# A nanobody against a C-type lysozyme inhibitor domain

An arginine on a target loop sits amid the starting nanobody's side chains, meeting both CDR3 and the framework. Beside it lie strands bearing leucine, valine and isoleucine. The target is a C-type lysozyme inhibitor domain-containing protein from Thiolapillus brandeum. All structures here are modeled, so every effect on binding is a prediction, not a measurement.

Target sequence: MIRKGLPILALAALMGGCSAMPPARQIHYRCDNDYPLRVELDGQQARIHLHDRTLVLPRRPDMKGERYVSDDRQQLFLRKGDQAVLAVSAGHGILRCTEVP

Starting nanobody: QVQLVETGGGLVQAGGSLRLSCAASGNISNIYQMGWYRQAPGKQRELVAAIYPFGLTDYADSVQGRFTISRDNAKNAVYLQMNSLTPEDTAVYFCNALEPRGRGSSGSYDYWGQGTQVTVSS

The two are predicted to dock like this:
Amino acid sequence: MIRKGLPILALAALMGGCSAMPPARQIHYRCDNDYPLRVELDGQQARIHLHDRTLVLPRRPDMKGERYVSDDRQQLFLRKGDQAVLAVSAGHGILRCTEVP
Amino acid sequence: QVQLVETGGGLVQAGGSLRLSCAASGNISNIYQMGWYRQAPGKQRELVAAIYPFGLTDYADSVQGRFTISRDNAKNAVYLQMNSLTPEDTAVYFCNALEPRGRGSSGSYDYWGQGTQVTVSS
């Protein structure tokens, strides 16, 4: 059951014509209580790696700042400069985060 | 439950200023965003200013530099100072608050005031 060339060859055409998806930018944060946070940004969404799961939050282009908000609006990741805020539902709390090199 | 009450709307001439206030009551311990939306006739409601935990703020391009959002934690109130108003700022302005809810929680996580009219005459 070999994948046909369309996924590979058509992806090459997509990469050539529509440009390949740029590599996700990886950013590391130190948050409250020294909690480490690793975030991947690809221009359309943020992938936020917690110790027990990964959140995928769509970008919302409604403001100057970088806002990433779940569809049910219960989870938010906001970036502004080297600062970020992560708000997670279900008692996970609100974390202040600072980018680390 | 959170209740939001807006005040401060009215009629003002172009170039003038208004200050909107939004008082929040009820259980506000987990509010992570408060903000102001506006809706002009025939247009979609848009977020124009937001305030987040730790004093971070953000604005829509159309109001940056003219509007300032602030918070008074002692009064549980959020303010929108609107300067250099133009007729394009005419809208109903709504205060909004976001509170994350846990799994199985009931009630709204997205609270709205009733709105206050701002009319900017030329």
């Amino acid at each position: 059951m070999i994948r046909k060339g369309l996924p590979i060859l058509a992806l090459a055409a997509l990469m050539g014509g529509c440009s390949a998806m740029p590599p996700a930018r990886q950013i590391h944060y130190r948050c409250d209580n020294d909690y480490p946070l690793r975030v991947e940004l690809d221009g359309q969404q943020a992938r936020i790696h917690l110790h027990d799961r990964t959140l995928v939050l769509p970008r919302r282009p409604d403001m100057k700042g970088e806002r990433y908000v779940s569809d049910d609006r219960q989870q938010l990741f906001l970036r502004k400069g080297d600062q970020a805020v992560l708000a997670v539902s279900a008692g996970h709390g609100i974390l202040r985060c600072t980018e680390v090199p | 439950q959170v209740q939001l009450v807006e005040t401060g709307g009215g009629l003002v001439q172009a170039g003038g200023s208004l200050r909107l206030s939004c008082a929040a009551s009820g259980n506000i311990s987990n509010i992570y965003q408060m903000g102001w939306y506006r809706q002009a006739p025939g247009k979609q409601r848009e977020l124009v200013a937001a305030i987040y935990p730790f004093g971070l703020t953000d604005y829509a391009d159309s109001v940056q530099g003219r509007f300032t959002i602030s918070r008074d934690n002692a009064k549980n109130a959020v303010y929108l100072q609107m300067n250099s108003l133009t007729p394009e700022d005419t809208a109903v302005y709504f205060c909004n608050a976001l509170e994350p809810r846990g799994r199985g929680s009931s009630g709204s996580y997205d609270y709205w005031g009733q709105g206050t009219q701002v009319t900017v005459s030329s």

Numbering is sequential along each chain, with no antibody scheme. Mutations are always in the binder, and each design is built on and compared with the best design so far.

## CDR2 and its surroundings

What happens when D58N in CDR2 joins S108I in CDR3?

The pair is computed to be strongly unfavorable. Binder Asp58 originally rests against target Met63 and hydrogen-bonds to the Gly65 backbone, while binder Ser108 has no lasting contact. Losing negative charge near a basic loop may matter, but the variant has no reliable pose to show it.

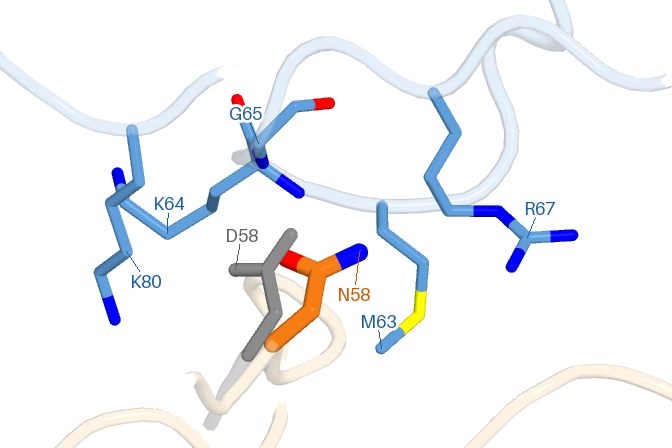
D58N on the earlier pose near target Met63, Lys64 and Gly65, with the old side chain gray, the new one orange and target residues blue. The close-ups each come from a single predicted structure, whose polar contacts are dashed; the text follows the consensus of the predictions, so the two can differ.

How does CDR2 respond to Y52W with F54M?

The computed effect is unfavorable. Beforehand, binder Tyr52 hydrogen-bonds to target Arg67 and covers Leu76 and Leu78, while binder Phe54 lies against target Ile94 and Arg96. Tryptophan may be too bulky, though the new pose is too uncertain to tell.

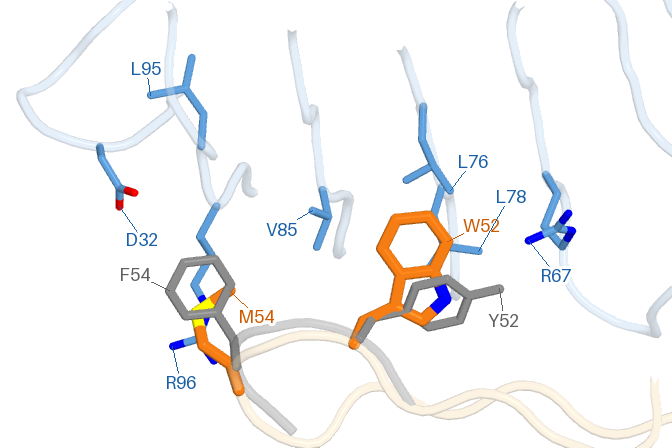
Y52W and F54M on the earlier pose, near target Arg67, Leu76, Leu78 and Arg96.

What comes of M34I in CDR1 and S106R in CDR3?

This design is computed to be favorable, and both mutations are kept. Neither position touches the target consistently, before or after, and binder Phe54 loses its backbone hydrogen bond to target Arg96. The contacts do not explain the gain.

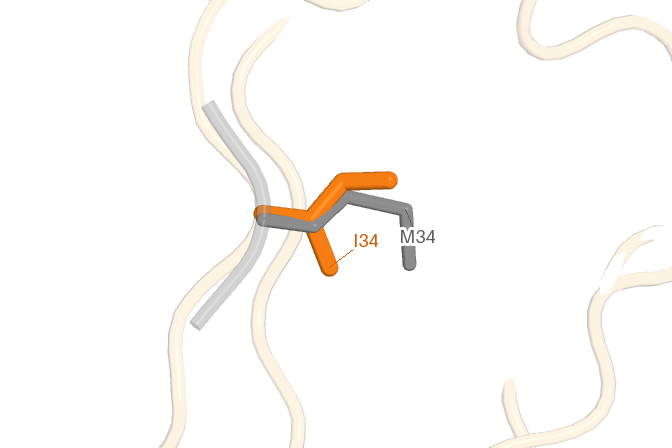
M34I, with no target residue close enough to draw.

How does F54K fare alongside S108Q?

The result is computed to be strongly unfavorable. Binder Lys54 hydrogen-bonds to target Gln83 and still meets Arg96, but gives up the phenylalanine's contacts with Val85 and Ile94. Binder Gln108 has no stable partner, and the binder's Asp61 salt bridge to target Lys64 disappears. A positive charge beside target Arg96 may be costly.

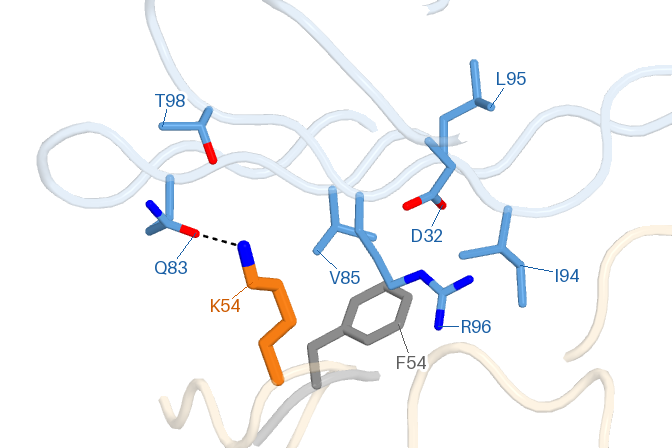
F54K near target Gln83, Val85, Ile94 and Arg96.

What about Y52I with F54Y?

These are computed to be strongly unfavorable together. Isoleucine lacks the ring and hydroxyl with which binder Tyr52 meets target Leu76, Leu78 and Arg67, and Tyr54 adds a hydroxyl near target Val85 and Ile94. No dependable pose emerges to separate their effects.

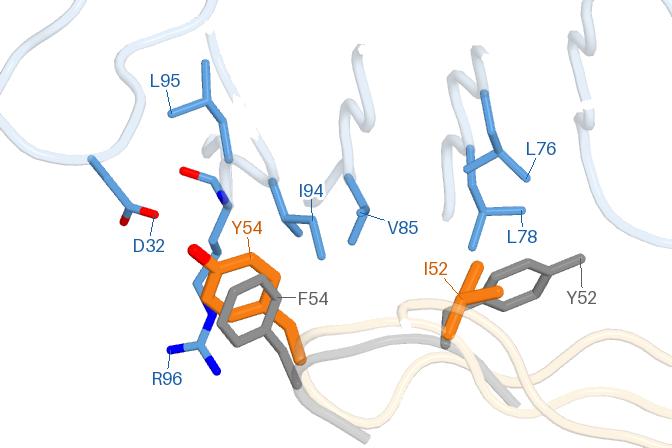
Y52I and F54Y on the earlier pose, near target Leu76, Leu78, Val85 and Ile94.

What follows from Y59I in CDR2 and N96I in CDR3?

The change is computed to be strongly unfavorable. The nanobody adopts a different pose, with the backbone at binder position 59 bonding to target Arg73 instead of Lys64. Binder Asn96 had hydrogen-bonded to that arginine, which an isoleucine side chain cannot do, and this may contribute to the shift.

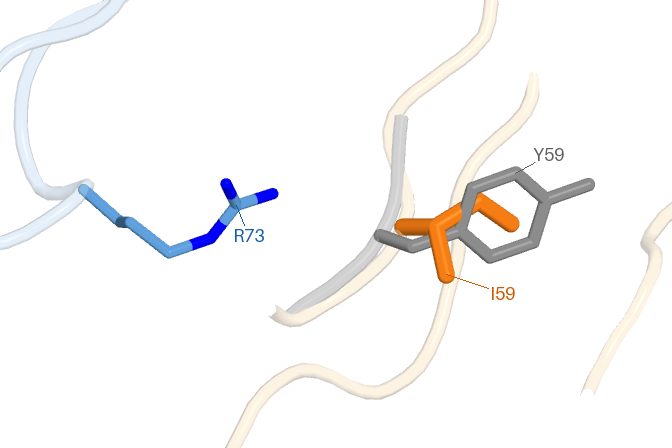
Y59I near target Arg73, with the old binder laid onto the new pose.

What does F54N do alone?

It is computed to be favorable and carries forward. Binder Asn54 keeps contact with target Val85 and Arg96 but releases Ile94. Binder Leu56 now reaches target Lys80 and Gln83, and binder Pro100 reaches target Gly93. A small, neutral side chain may let CDR2 settle closer, and the ring appears dispensable.

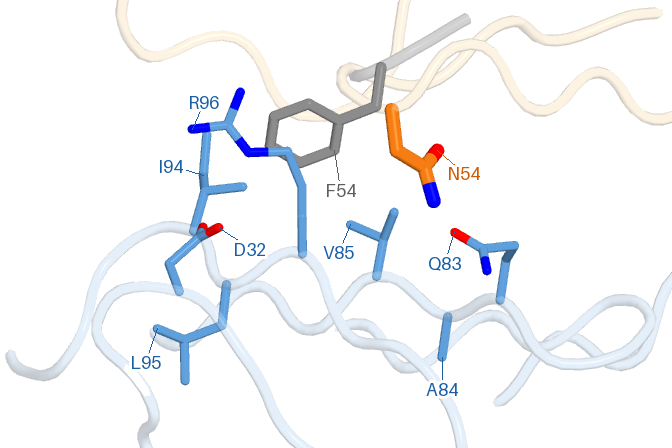
F54N near target Val85, Ile94 and Arg96.

## Around target Arg73 and Leu76

How do Y32F in CDR1 and D110Q in CDR3 play out?

Their combined effect is computed to be strongly unfavorable. They remove the binder's Tyr32 hydroxyl, which bonds to the backbone of target Arg73, and its Asp110 charge, which pairs with that arginine's side chain. Either loss could matter, and the resulting pose is uncertain.

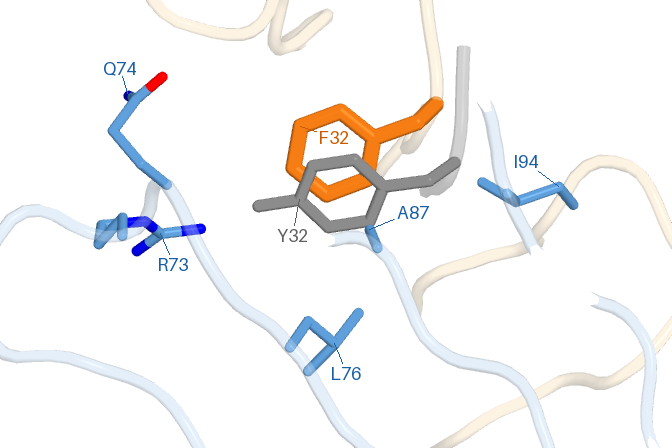
Y32F near target Arg73, Leu76, Ala87 and Ile94.

And Y32A with T57I in CDR2?

This pairing is computed to be unfavorable. Binder Ala32 still touches target Ile94 but loses Leu76, Ala87 and the bond to Arg73. Binder Ile57 keeps the threonine's backbone bond to target Lys80. The missing tyrosine probably outweighs new contacts elsewhere, including a salt bridge from binder Asp58 to target Lys80.

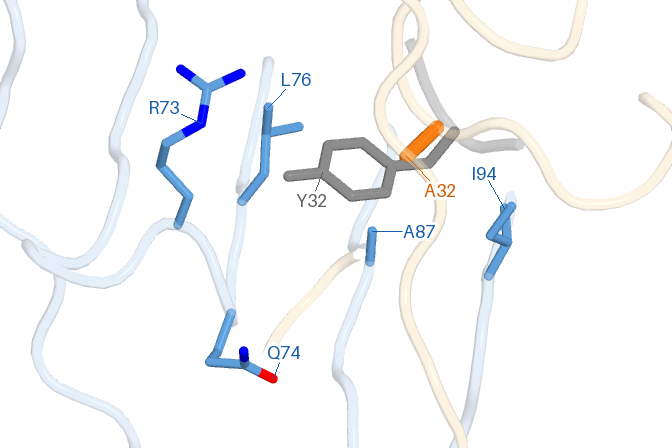
Y32A near target Arg73, Leu76, Ala87 and Ile94.

## The Lys64 loop and the Ser89 patch

What is the effect of Y59D with P100L in CDR3?

The two are computed to be favorable and join the best design so far. Binder Asp59 keeps the backbone bond to target Lys64 and adds packing and a salt bridge, as binder Asp61 loses its own bridge there. Binder Leu100 extends the proline's contact with target Gly93 and Ile94 to Gln74, Ala87, Val88 and Ser89. Charge pairing or broader burial could each account for the gain.

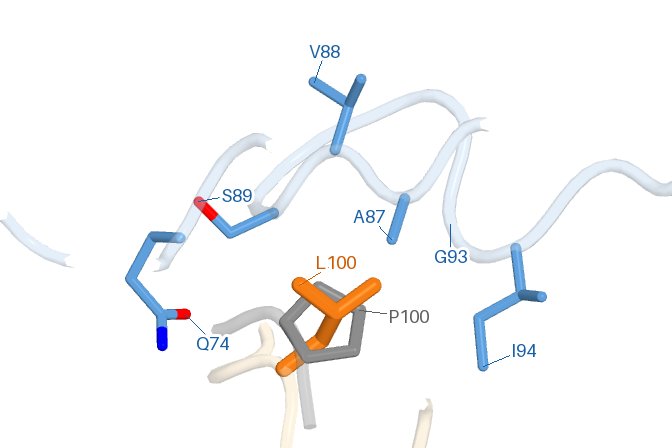
P100L near target Gln74, Ala87, Val88, Ser89, Gly93 and Ile94.

How does CDR3 take L100I and D110P?

The outcome is computed to be strongly unfavorable. Binder Ile100 retains only target Ala87, Val88 and Ser89, and binder Pro110 cannot form the salt bridge to target Arg73. Binder Leu98 also leaves that arginine, and backbone bonds to target Gln74 vanish, suggesting a wider disturbance of CDR3.

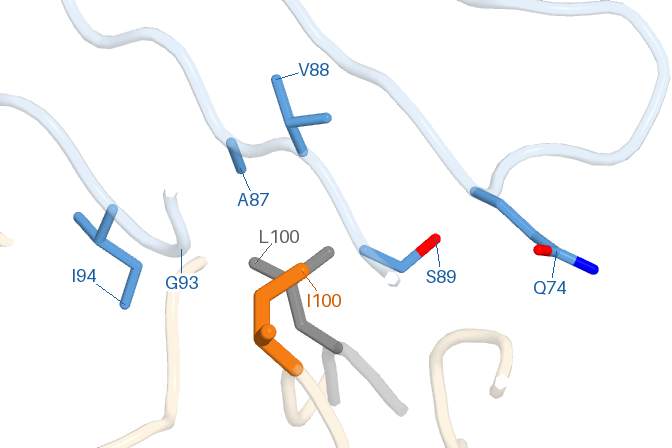
L100I near target Ala87, Val88, Ser89, Gly93 and Ile94.

Where do Y32E and L100M lead?

They give a design computed to be strongly unfavorable. Binder Glu32 touches target Ala87 and Ile94 but loses Leu76 and the Arg73 bond. Binder Met100 trades most of the leucine's patch for target Leu76 and a backbone bond to Ser89. A charge against nonpolar surface is one plausible cost.

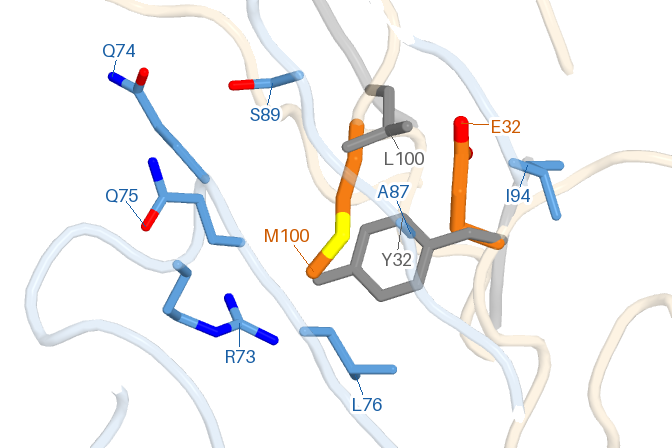
Y32E and L100M near target Arg73, Leu76, Ala87, Ser89 and Ile94.

## Target Arg67 and the strand surface

What results from Q33E in CDR1 and E99Q in CDR3?

This combination is computed to be favorable, so both stay. Binder Gln33 by now only grazes target Arg67 and Leu76, whereas Glu33 forms a salt bridge with Arg67. Binder position 99 loses its backbone bond to target Gln74, and binder Leu100 leaves Gln74 and Ala87. The new charge pair is the likeliest benefit, though it is not isolated.

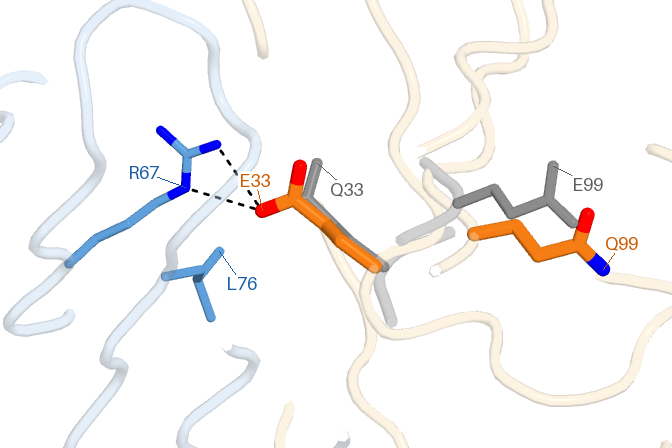
Q33E, from the design that also carries E99Q, near target Arg67 and Leu76.

What do I31F in CDR1 and Y52F bring?

Together they are computed to be strongly unfavorable. Binder position 31 only brushes target Ile94 either way. Binder Phe52 keeps target Leu78 but loses Leu76, and binder Leu47 leaves target Arg67. Tyr52 no longer bonds to that arginine at this stage, and these modest changes do not fully explain the drop.

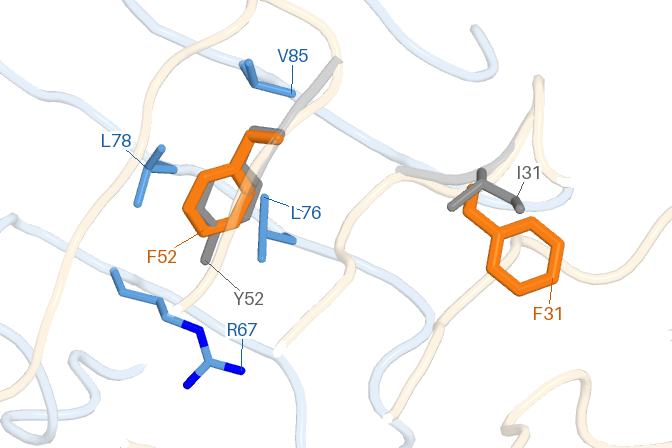
Y52F, from the design that also carries I31F, near target Arg67, Leu76 and Leu78.

What does Y32N do by itself?

It is computed to be unfavorable. Binder Asn32 still meets target Ala87 and Ile94 but loses Leu76 and the Arg73 backbone bond. Gains elsewhere do not compensate, suggesting that this position needs tyrosine's reach.

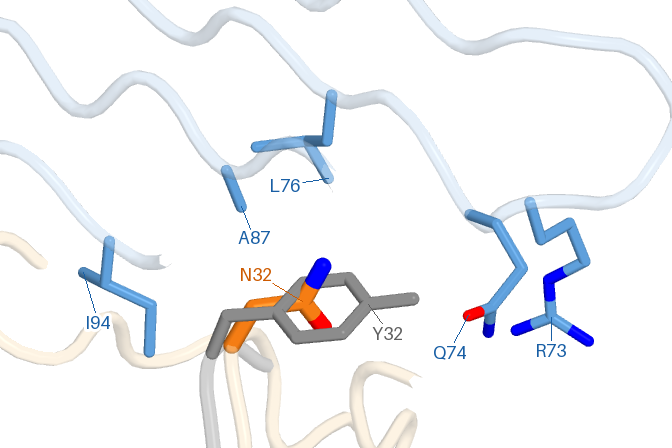
Y32N near target Arg73, Leu76, Ala87 and Ile94.

## Target Lys64 and Val88

How does D59A work with L100Y?

The net effect is computed to be unfavorable. Binder Ala59 keeps the backbone bond to target Lys64 but loses the packing and salt bridge. Binder Tyr100 touches the same target residues as the leucine: Val88, Ser89, Gly93 and Ile94. The lost charge pair therefore seems the likelier cause.

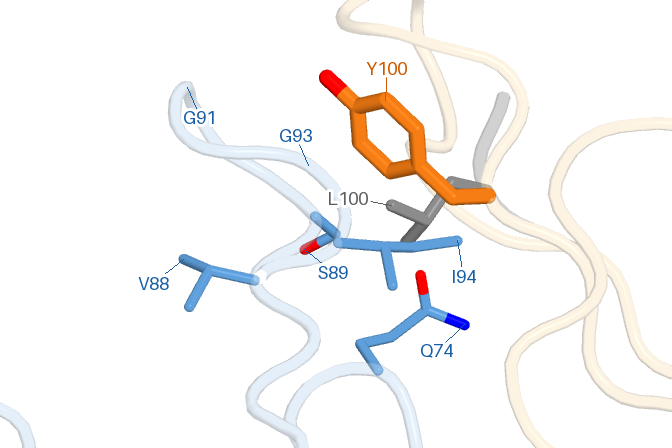
L100Y near target Val88, Ser89, Gly93 and Ile94.

## The resulting complex

The best design overall carries Q33E, M34I, F54N, Y59D, E99Q, P100L and S106R. It is computed to be far more favorable than the start, with a confidently modeled interface.

Final nanobody: QVQLVETGGGLVQAGGSLRLSCAASGNISNIYEIGWYRQAPGKQRELVAAIYPNGLTDDADSVQGRFTISRDNAKNAVYLQMNSLTPEDTAVYFCNALQLRGRGSRGSYDYWGQGTQVTVSS

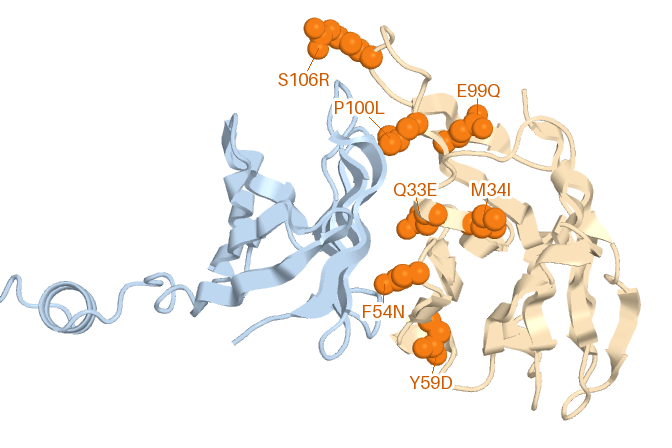
The whole final complex, with the target pale blue, the binder pale orange and side chains that differ from the start as orange spheres.

## What this target wants from a binder

The predictions favor acidic partners for the target's basic residues: binder Glu33 for Arg67, Asp59 for Lys64 and Asp110 for Arg73. Binder Tyr37, Asn96 and Leu98 also surround target Arg73, and binder Asp58 holds the target loop from Met63 to Gly65.

Over the strands, they favor binder Tyr32, which combines nonpolar packing with a hydrogen bond, and Tyr52 against target Leu76 and Leu78. Binder position 54 does best with a small, neutral asparagine, and position 100 with leucine spread between target Val88 and Ile94.

The changes to avoid, by these predictions, are replacing Tyr32 or Tyr52, removing the binder's acidic contacts or Asn96, and placing lysine beside target Arg96. Only Y32N and F54N are tested alone, so the other preferences are inferences from paired mutations.